Student: The target is a DUF402 domain-containing protein from Nocardioides.

Target sequence: MSKWGGRAHWSFDGLLLGADAWGEWIGVRAGTVHERPGARFVSEVDTVTLAPRTGWYAATFHAPGLWASVYVDVATPPAWDGPVLRSVDLDLDVVRTAEGRVYVDDEDEFEEHRVALDYPADVVGAAREWCALVHEQVLAEAAPYDGHAQRWLAELARAHG

Starting binder sequence: GIKEARVVVTDENGNDIDAIISFYVGPNGSMAGYEVRSVETDENLTSYLDDSTAKHFYKHAVR

Folding the sequences together gives this model.
């Protein structure tokens, strides 16, 4: 675990669905247990997460039923450690709600943590740069936020049942 | 709708407790706070979670 804001480790099973020009797509079926020491819950809808070829984020797309349709975590670039995909969350999030509203979350937390945890300047720069870019892309509904993820949700549903 | 989720938390003795986490939603839709209560007893269990755990649950909350 990195010291840069990765305080909690979550364990849950995902399915590597495949890859495209954007990166690798990991599906998590409804009913999957998400756990850490001292707490667990069960996810209620299917999701797919893009681990991008380039960029400081991981983008999660939810099947209908949750308040958010798109939830992008600004994070260190996801990297495989054997069968485990690891990334360090850097606080900033870009969210599109089911109603279509888009916002950036936790800017105040990011500013507090970067000082308290002494984030390196290049990490701060990358986090801000990619947060701004993703925010613009989600607002504009640019690919892959233009409905592209539906293909991967359909792939997950077919594998699921 | 109400943003909440069913969770299981573990006490200091290793006993699992069925609970519901309920979220206070801020003006932008972000998590402003949370409360955890036992399903069986309605006991306040909020201290069993930390903010990062609650935010992960918020990401997956229904409605």
């Amino acid at each position: 675990m990195s010291k840069w804001g990765g305080r909690a480790h979550w364990s849950f099973d995902g399915l590597l669905l495949g890859a495209d020009a954007w990166g690798e797509w990991i599906g998590v079926r409804a009913g999957t247990v998400h756990e850490r020491p001292g707490a667990r819950f069960v996810s209620e809808v299917d999701t797919v997460t893009l681990a991008p070829r380039t960029g400081w984020y991981a983008a999660t797309f939810h099947a209908p039923g949750l308040w958010a349709s798109v939830y992008v975590d600004v994070a260190t670039p996801p990297a495989w450690d054997g069968p485990v995909l690891r990334s360090v969350d850097l606080d900033l999030d870009v969210v599109r709600t089911a109603e279509g509203r888009v916002y950036v979350d936790d800017e105040d937390e990011f500013e507090e943590h970067r000082v308290a945890l002494d984030y390196p300047a290049d990490v701060v720069g990358a986090a801000r740069e990619w947060c701004a870019l993703v925010h613009e892309q989600v607002l504009a509904e640019a690919a892959p936020y233009d409905g592209h993820a539906q293909r991967w949700l359909a792939e997950l549903a077919r594998a699921h049942g | 709708g109400i943003k909440e989720a069913r969770v299981v938390v573990t006490d200091e003795n290793g006993n699992d407790i069925d609970a519901i986490i309920s979220f206070y939603v801020g003006p932008n839709g972000s998590m402003a706070g949370y409360e955890v209560r036992s399903v069986e007893t309605d006991e306040n269990l909020t201290s069993y979670l930390d903010d990062s755990t609650a935010k992960h649950f918020y990401k997956h909350a229904v409605r």

All structures and effects here are model predictions, untested by experiment.

I'm deciding whether to order the binder's Ala61 to Trp variant. Is it predicted to bind better or worse than the start?

Tutor: Neither; predicted binding is about the same. Ala61, in a binder loop, only grazes target Leu66. The much larger tryptophan merely brushes target Leu66 and Trp67, so its bulk seems to go unused. The start remains the parent sequence.

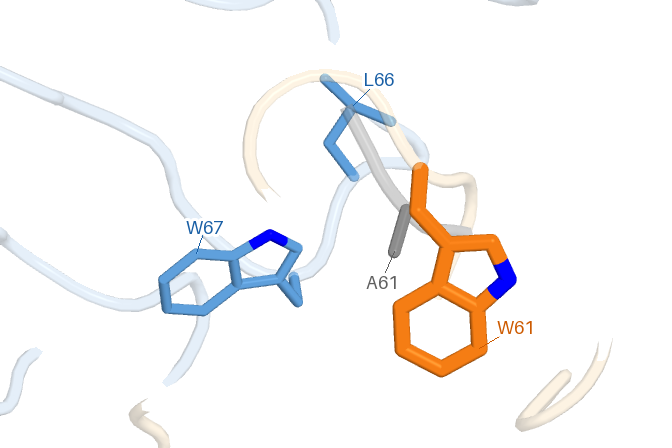
Ala61 to Trp near target Leu66 and Trp67, with the old side chain gray, the new one orange and target residues blue. Here and below, any dashes link polar atoms that lie close in one sampled model; only those that persist from model to model count as bonds in the text.

Student: Would you expect His60 to Asn to help the binder engage the target?

Tutor: No, modelled engagement seems unaffected. Both side chains rest against target His34 and Phe41, suggesting that a smaller polar group can fill this helix position. His60 stays.

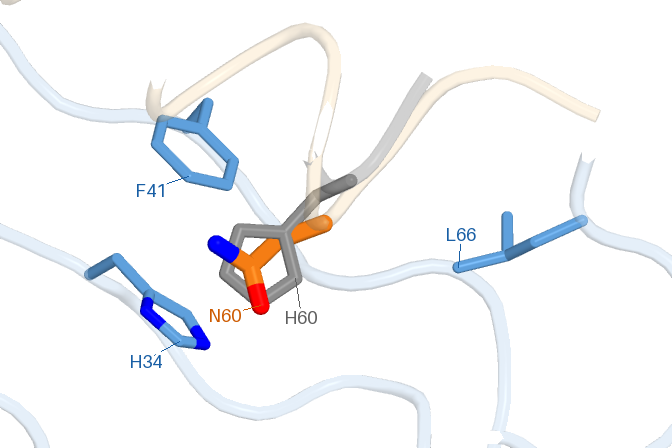
His60 to Asn, with target His34, Phe41 and Leu66.

Student: Is it a worse binder after Val8 to Thr and Asn28 to Asp?

Tutor: No, it is predicted to bind about the same. Threonine, shaped much like valine, keeps the strand's packing and backbone hydrogen bond with target Arg40. In the loop, Asp28 keeps a backbone hydrogen bond to target Arg101 but leaves target Tyr103. Binder Asp50 and His56 also lose polar links to target Arg36 and His34, at no evident cost. Neither substitution is kept.

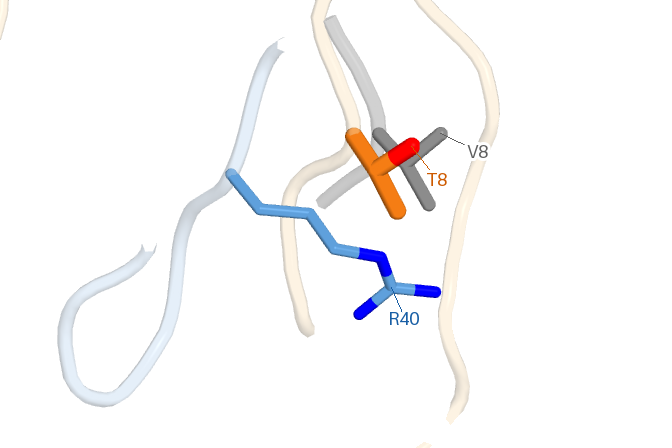
Val8 to Thr, with target Arg40.

Student: Say we introduce Lys3 to Leu and Tyr58 to Ile into the binder. Gain, loss or no real change?

Tutor: A predicted loss, so neither is kept. In the parent sequence, loop residue Lys3 skims target Trp67, while helix residue Tyr58 lies against it and makes a backbone hydrogen bond. The variant cannot be placed reliably on the target. Losing aromatic packing may matter, but the two effects cannot be separated.

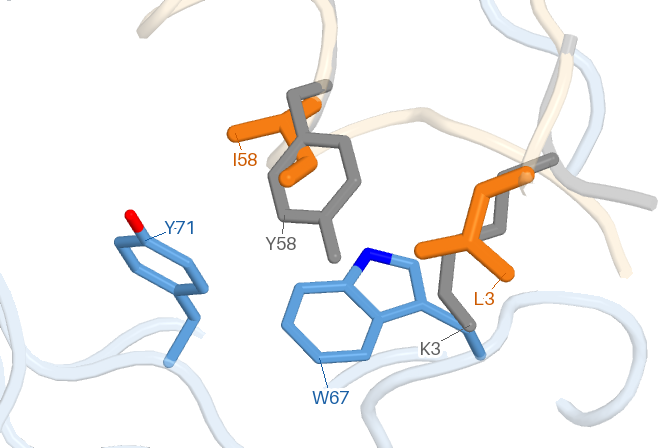
Tyr58 to Ile and Lys3 to Leu, with target Trp67 and Tyr71.

Student: What consequence does Thr53 to Asp have?

Tutor: Predicted binding becomes stronger, and Asp53 enters the parent sequence. On the binder helix, threonine touches target Trp10 and Arg36 and hydrogen-bonds to the arginine. Aspartate stays against Trp10, hydrogen-bonds to it and forms a salt bridge with Arg36. That arginine gives up its bridge to binder Asp50 and gains a backbone hydrogen bond with binder Tyr48. A carboxylate probably suits this spot because it can satisfy both an indole NH and a positive charge.

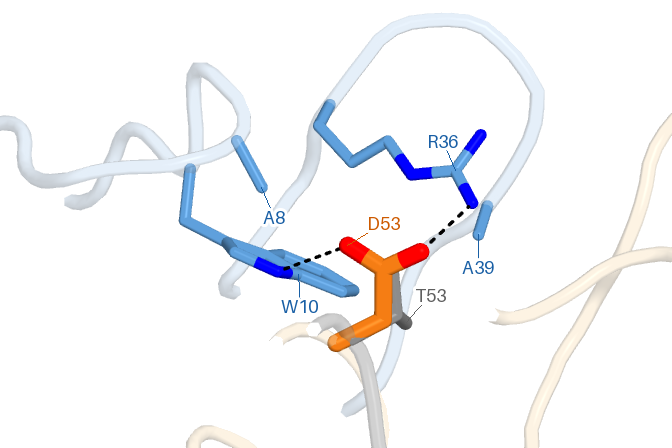
Thr53 to Asp, with target Trp10 and Arg36.

Student: Would a variant with Asn28 to Leu and Lys59 to Leu fare better or worse?

Tutor: Far worse; predicted binding drops sharply, and both are discarded. Binder Asn28 normally leans on target Tyr103, while helix residue Lys59 lies along target Thr60 and Tyr71 and pairs with target Asp73. Leucine cannot make that salt bridge, a plausible cause, though the variant has no dependable modelled arrangement to inspect.

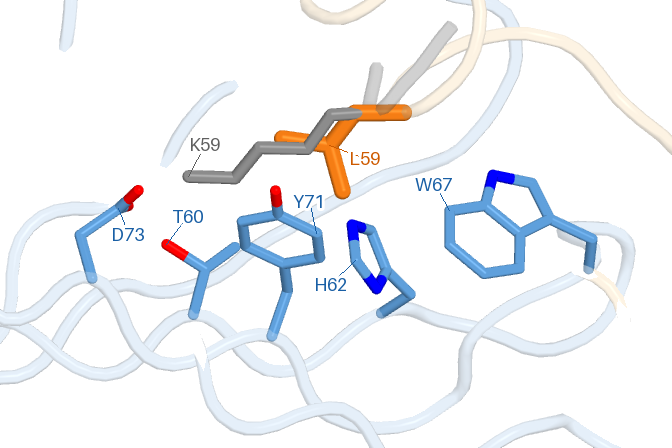
Lys59 to Leu, with target Thr60, Tyr71 and Asp73.

Student: Would you expect Arg6 to Glu with His56 to Asn to help?

Tutor: No, predicted engagement is much the same, so the parent sequence stands. Strand position 6 hardly reaches target Phe41 with either charge. On the helix, Asn56 still sits against target Trp10 and Phe41 but lacks histidine's hydrogen bond to target His34, which suggests that bond is dispensable.

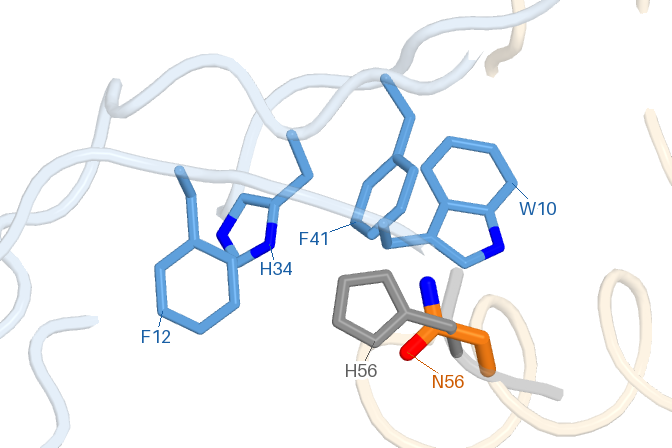
His56 to Asn, with target Trp10, His34 and Phe41.

Student: Is the binder worse after Arg6 to Pro and Val9 to Leu?

Tutor: No, it is predicted to bind better, and both are carried forward. Pro6, like arginine, scarcely meets target Phe41. Along the same strand, Val9 only brushes target Gly38 and Ala39, whereas the longer leucine settles onto Ala39. Binder Lys59 also gains a hydrogen bond to target Thr60. Added packing or proline's rigidity could contribute, but neither is tested alone.

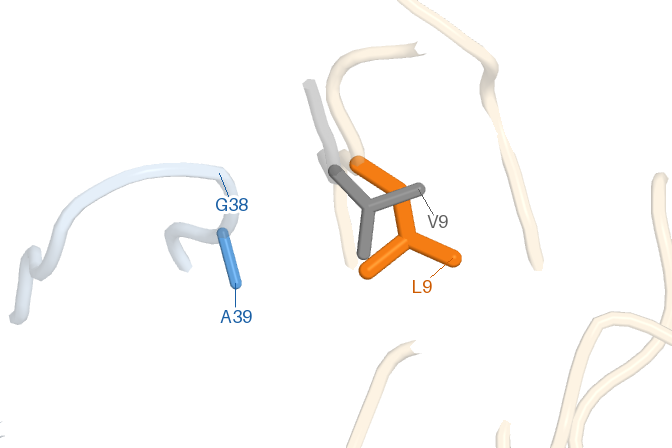
Val9 to Leu, with target Gly38 and Ala39.

Student: Say we put in Gly29 to Ile. Gain, loss or no real change?

Tutor: No real change is predicted, so Gly29 stays. This loop glycine makes only glancing contact with target Trp67 and Tyr103, while isoleucine nestles against target Trp67 and Thr97. The contacts do not explain why that brings no benefit.

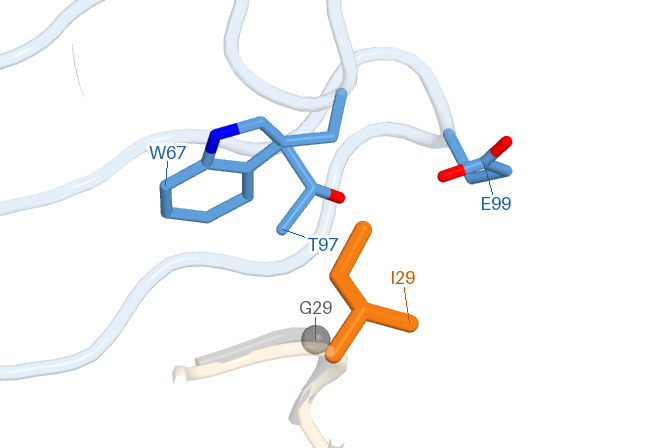
Gly29 to Ile, with target Trp67 and Thr97.

Student: What does Arg63 to Phe do?

Tutor: Modelled binding becomes weaker, so Arg63 stays. This terminal arginine has a salt bridge with target Glu44 and a backbone hydrogen bond with target Trp67. Phenylalanine trades both for packing against Trp67. Nearby, binder His60 loses its backbone bond to target Glu44, Ala61 leaves target Phe41, and Val62 shifts from target Trp67 to Leu66. The substitution appears to unsettle the whole tail.

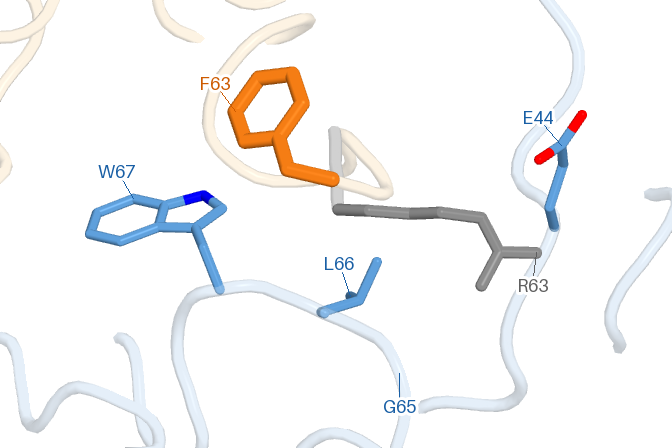
Arg63 to Phe, with target Glu44, Leu66 and Trp67.

Student: If I order Thr10 to His with His56 to Val, should I expect better or worse?

Tutor: Worse; computed binding drops, and neither is kept. Binder His10 preserves the strand's packing and backbone bond with target Gly38 and adds a hydrogen bond to target Arg40. Val56 still meets target Trp10 and Phe41 but loses target Phe12 and His34. The tail contacts rearrange too, and binder Lys59 loses its bond to target Thr60. Valine, short, nonpolar and a poor helix former, may be responsible, though His10 cannot be excluded.

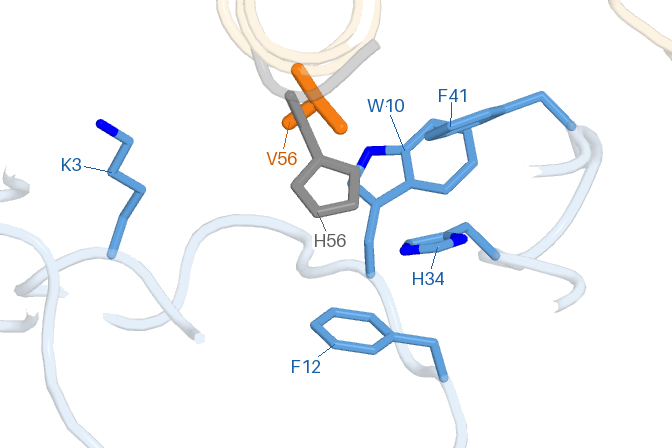
His56 to Val, with target Trp10, Phe12, His34 and Phe41.

Student: Would you expect His56 to Met and Ala61 to Gly to help?

Tutor: No, they are expected to hinder engagement, and both are dropped. Methionine also keeps target Trp10 and Phe41 while losing Phe12 and His34. Glycine removes the methyl group that now rests on target Phe41 and may loosen the tail, where binder Val62 leaves target Trp67. Either substitution could account for the result.

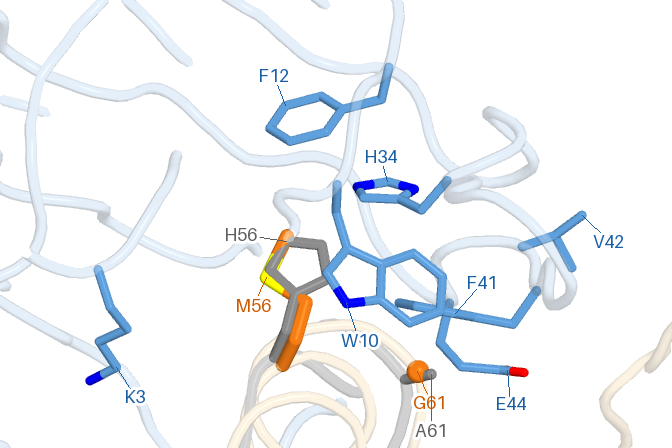
His56 to Met and Ala61 to Gly, with target Trp10, Phe12, His34 and Phe41.

Student: Is the binder worse after Asp16 to Phe and Asn28 to Asp?

Tutor: Yes, it is predicted to bind worse, so the parent sequence holds. Asp16, on the binder's second strand, forms a salt bridge with target Arg40, whereas phenylalanine finds no stable partner. Asp28 largely withdraws from target Arg101 and Tyr103. Since an earlier variant tolerates Asp28, the lost bridge is the likelier cause.

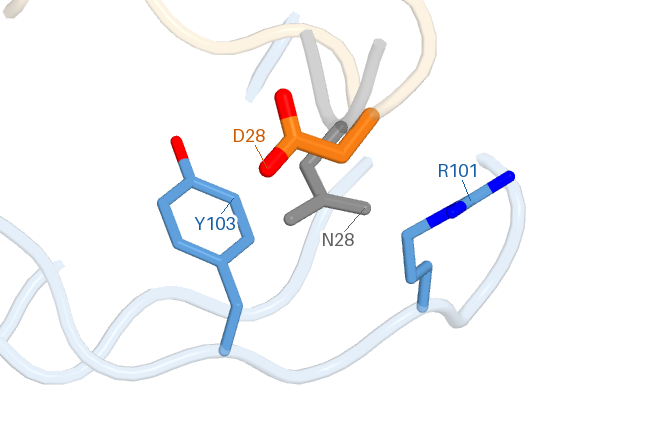
Asn28 to Asp, with target Arg101 and Tyr103.

Student: Say we combine Leu49 to Tyr and Arg63 to Tyr. Gain, loss or no real change?

Tutor: A large predicted loss, and neither is kept. Binder loop residue Leu49 lies at the fringe of target Arg36 and Ala39, while Arg63 holds target Glu44 and Trp67. The variant's placement is too uncertain to describe new contacts. Removing Arg63 probably hurts again, and Tyr49 may add to the damage.

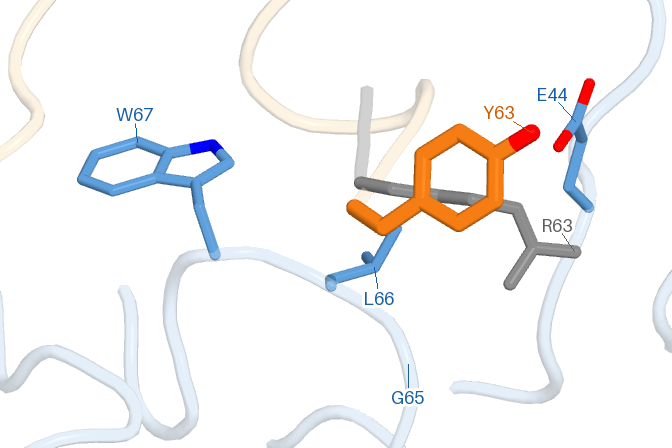
Arg63 to Tyr, with target Glu44 and Trp67.

Student: What follows from Tyr58 to Met and Lys59 to Tyr?

Tutor: Predicted binding becomes much weaker, so both are rejected. Met58 retains little of tyrosine's contact with target Trp67. Tyr59 presses against target Trp67, Tyr71 and Val95 and hydrogen-bonds to target Tyr103 and Asp105, but forfeits lysine's links to target Asp73 and Thr60. Binder Asp53 and His56 lose hydrogen bonds as well. The new contacts apparently cannot replace the original charge pair and aromatic packing.

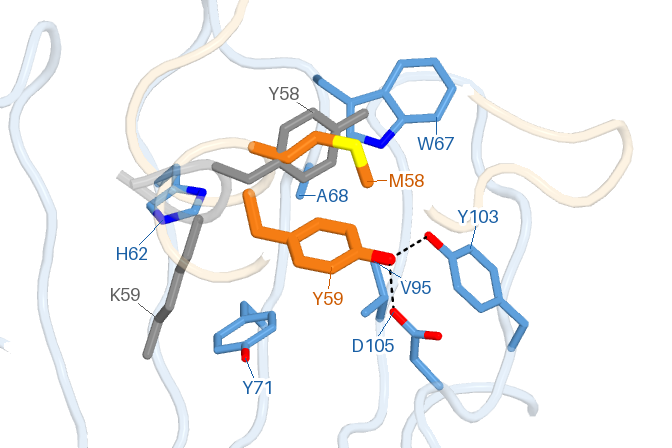
Lys59 to Tyr and Tyr58 to Met, with target Trp67, Tyr71, Val95, Tyr103 and Asp105.

Student: I'm considering Lys55 to Asp with Phe57 to Ile. Better or worse than the parent sequence?

Tutor: Far better; predicted binding improves greatly, and both helix substitutions are carried forward. The contacts do not explain it. Lys55 has salt bridges with target Asp93 and Asp106, whereas Asp55 sits near the like charges of target Asp106 and Glu109, normally an unfavorable arrangement. Ile57 rests on target Phe41, as phenylalanine does. It might fit more comfortably, but neither substitution can be credited alone.

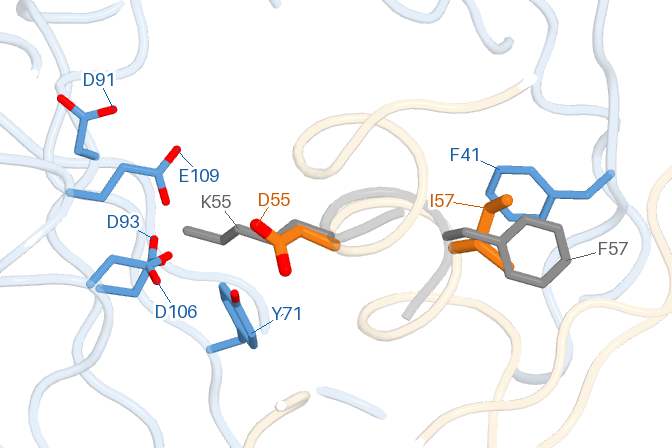
Lys55 to Asp and Phe57 to Ile, with target Phe41, Asp93, Asp106 and Glu109.

Student: Would you expect Pro6 to Leu and Arg63 to Leu to help?

Tutor: No, they are predicted to hinder engagement, and neither is adopted. Position 6 stays at the edge of target Phe41. Leu63 touches target Glu44, but the backbone bonds from binder positions 62 and 63 to target Trp67 disappear. Arg63 has no salt bridge in this parent sequence, so its value may lie in positioning the tail.

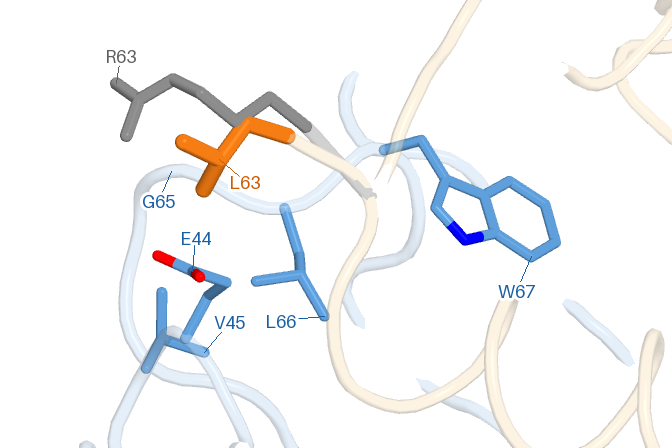
Arg63 to Leu, with target Glu44 and Trp67.

Student: Is the binder worse after Leu9 to Val and Gly29 to Ile?

Tutor: No, modelled binding is about the same, and the parent sequence is unchanged. Valine surrenders the packing against target Ala39, while Ile29 again reaches target Trp67 and Thr97. The effects may cancel, or both may be small.

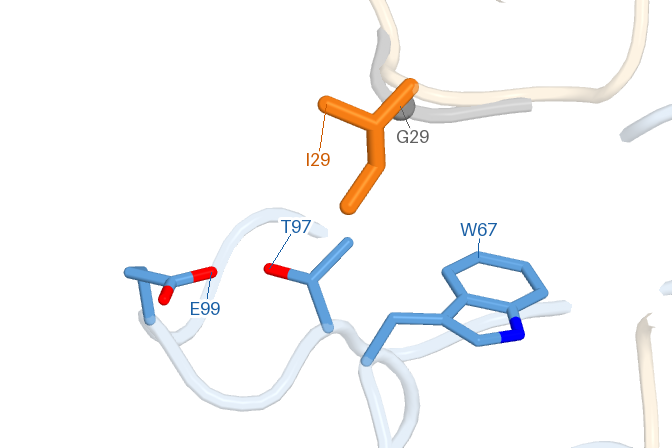
Gly29 to Ile, with target Trp67, Thr97 and Glu99.

Student: Say we make Asn28 to Glu and Ile57 to Tyr. Gain, loss or no real change?

Tutor: A large computed loss, so neither is kept. Glu28 loses asparagine's hydrogen bond to target Arg101 and its contact with target Tyr103. Tyr57 still meets target Phe41, but binder Val62 and Arg63 lose their backbone bonds to target Trp67. The bulkier ring may displace the helix and tail, though Glu28 could share the blame.

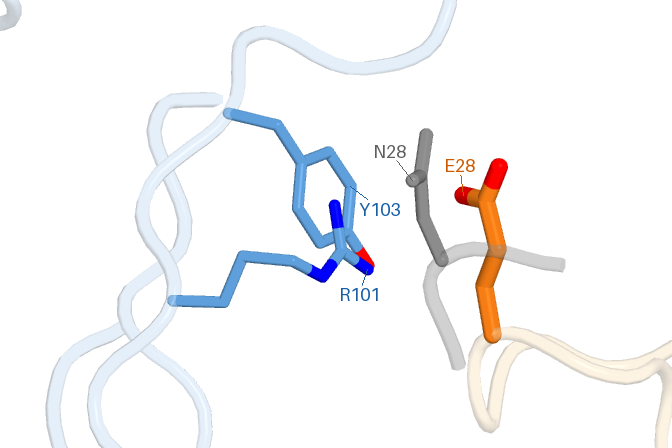
Asn28 to Glu, with target Arg101 and Tyr103.

Student: Which design comes out best overall?

Tutor: The one combining Arg6 to Pro, Val9 to Leu, Thr53 to Asp, Lys55 to Asp and Phe57 to Ile. It is predicted to bind far better than the start, with a confidently modelled interface.

Its sequence: GIKEAPVVLTDENGNDIDAIISFYVGPNGSMAGYEVRSVETDENLTSYLDDSDADHIYKHAVR

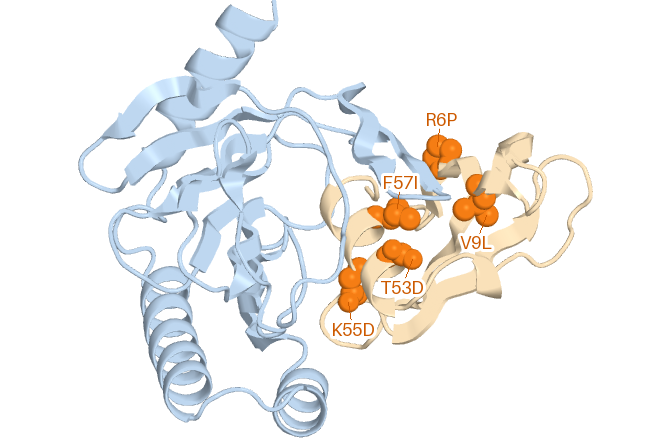
The final complex, with the target pale blue, the binder pale orange and side chains that differ from the start as orange spheres.

Student: So what does this target want from a binder?

Tutor: The predictions favor a strand whose positions 8 and 10 pair with the backbone of target Arg40 and Gly38, supported by acidic Asp16 opposite Arg40. On the helix, the clearest preference is aspartate at 53, meeting target Trp10 and Arg36. Paired substitutions suggest a polar residue at 56 against target Trp10 and Phe41, a compact hydrophobic one at 57 on Phe41, an aromatic at 58 on target Trp67, and lysine at 59 for target Asp73. Asp55 is favored only as part of a pair with Ile57. Asn28 suits target Arg101 and Tyr103, and Arg63 seems to keep the tail's backbone against target Trp67.

The predictions disfavor aromatic or aliphatic replacements for Arg63 and, less certainly, for Lys59, Asp16 and His56, as well as Tyr57 together with Glu28. Extra bulk at binder positions 29 and 61 brings no predicted gain, so preserving the charge pairs and backbone hydrogen bonds looks more useful than adding hydrophobic contact.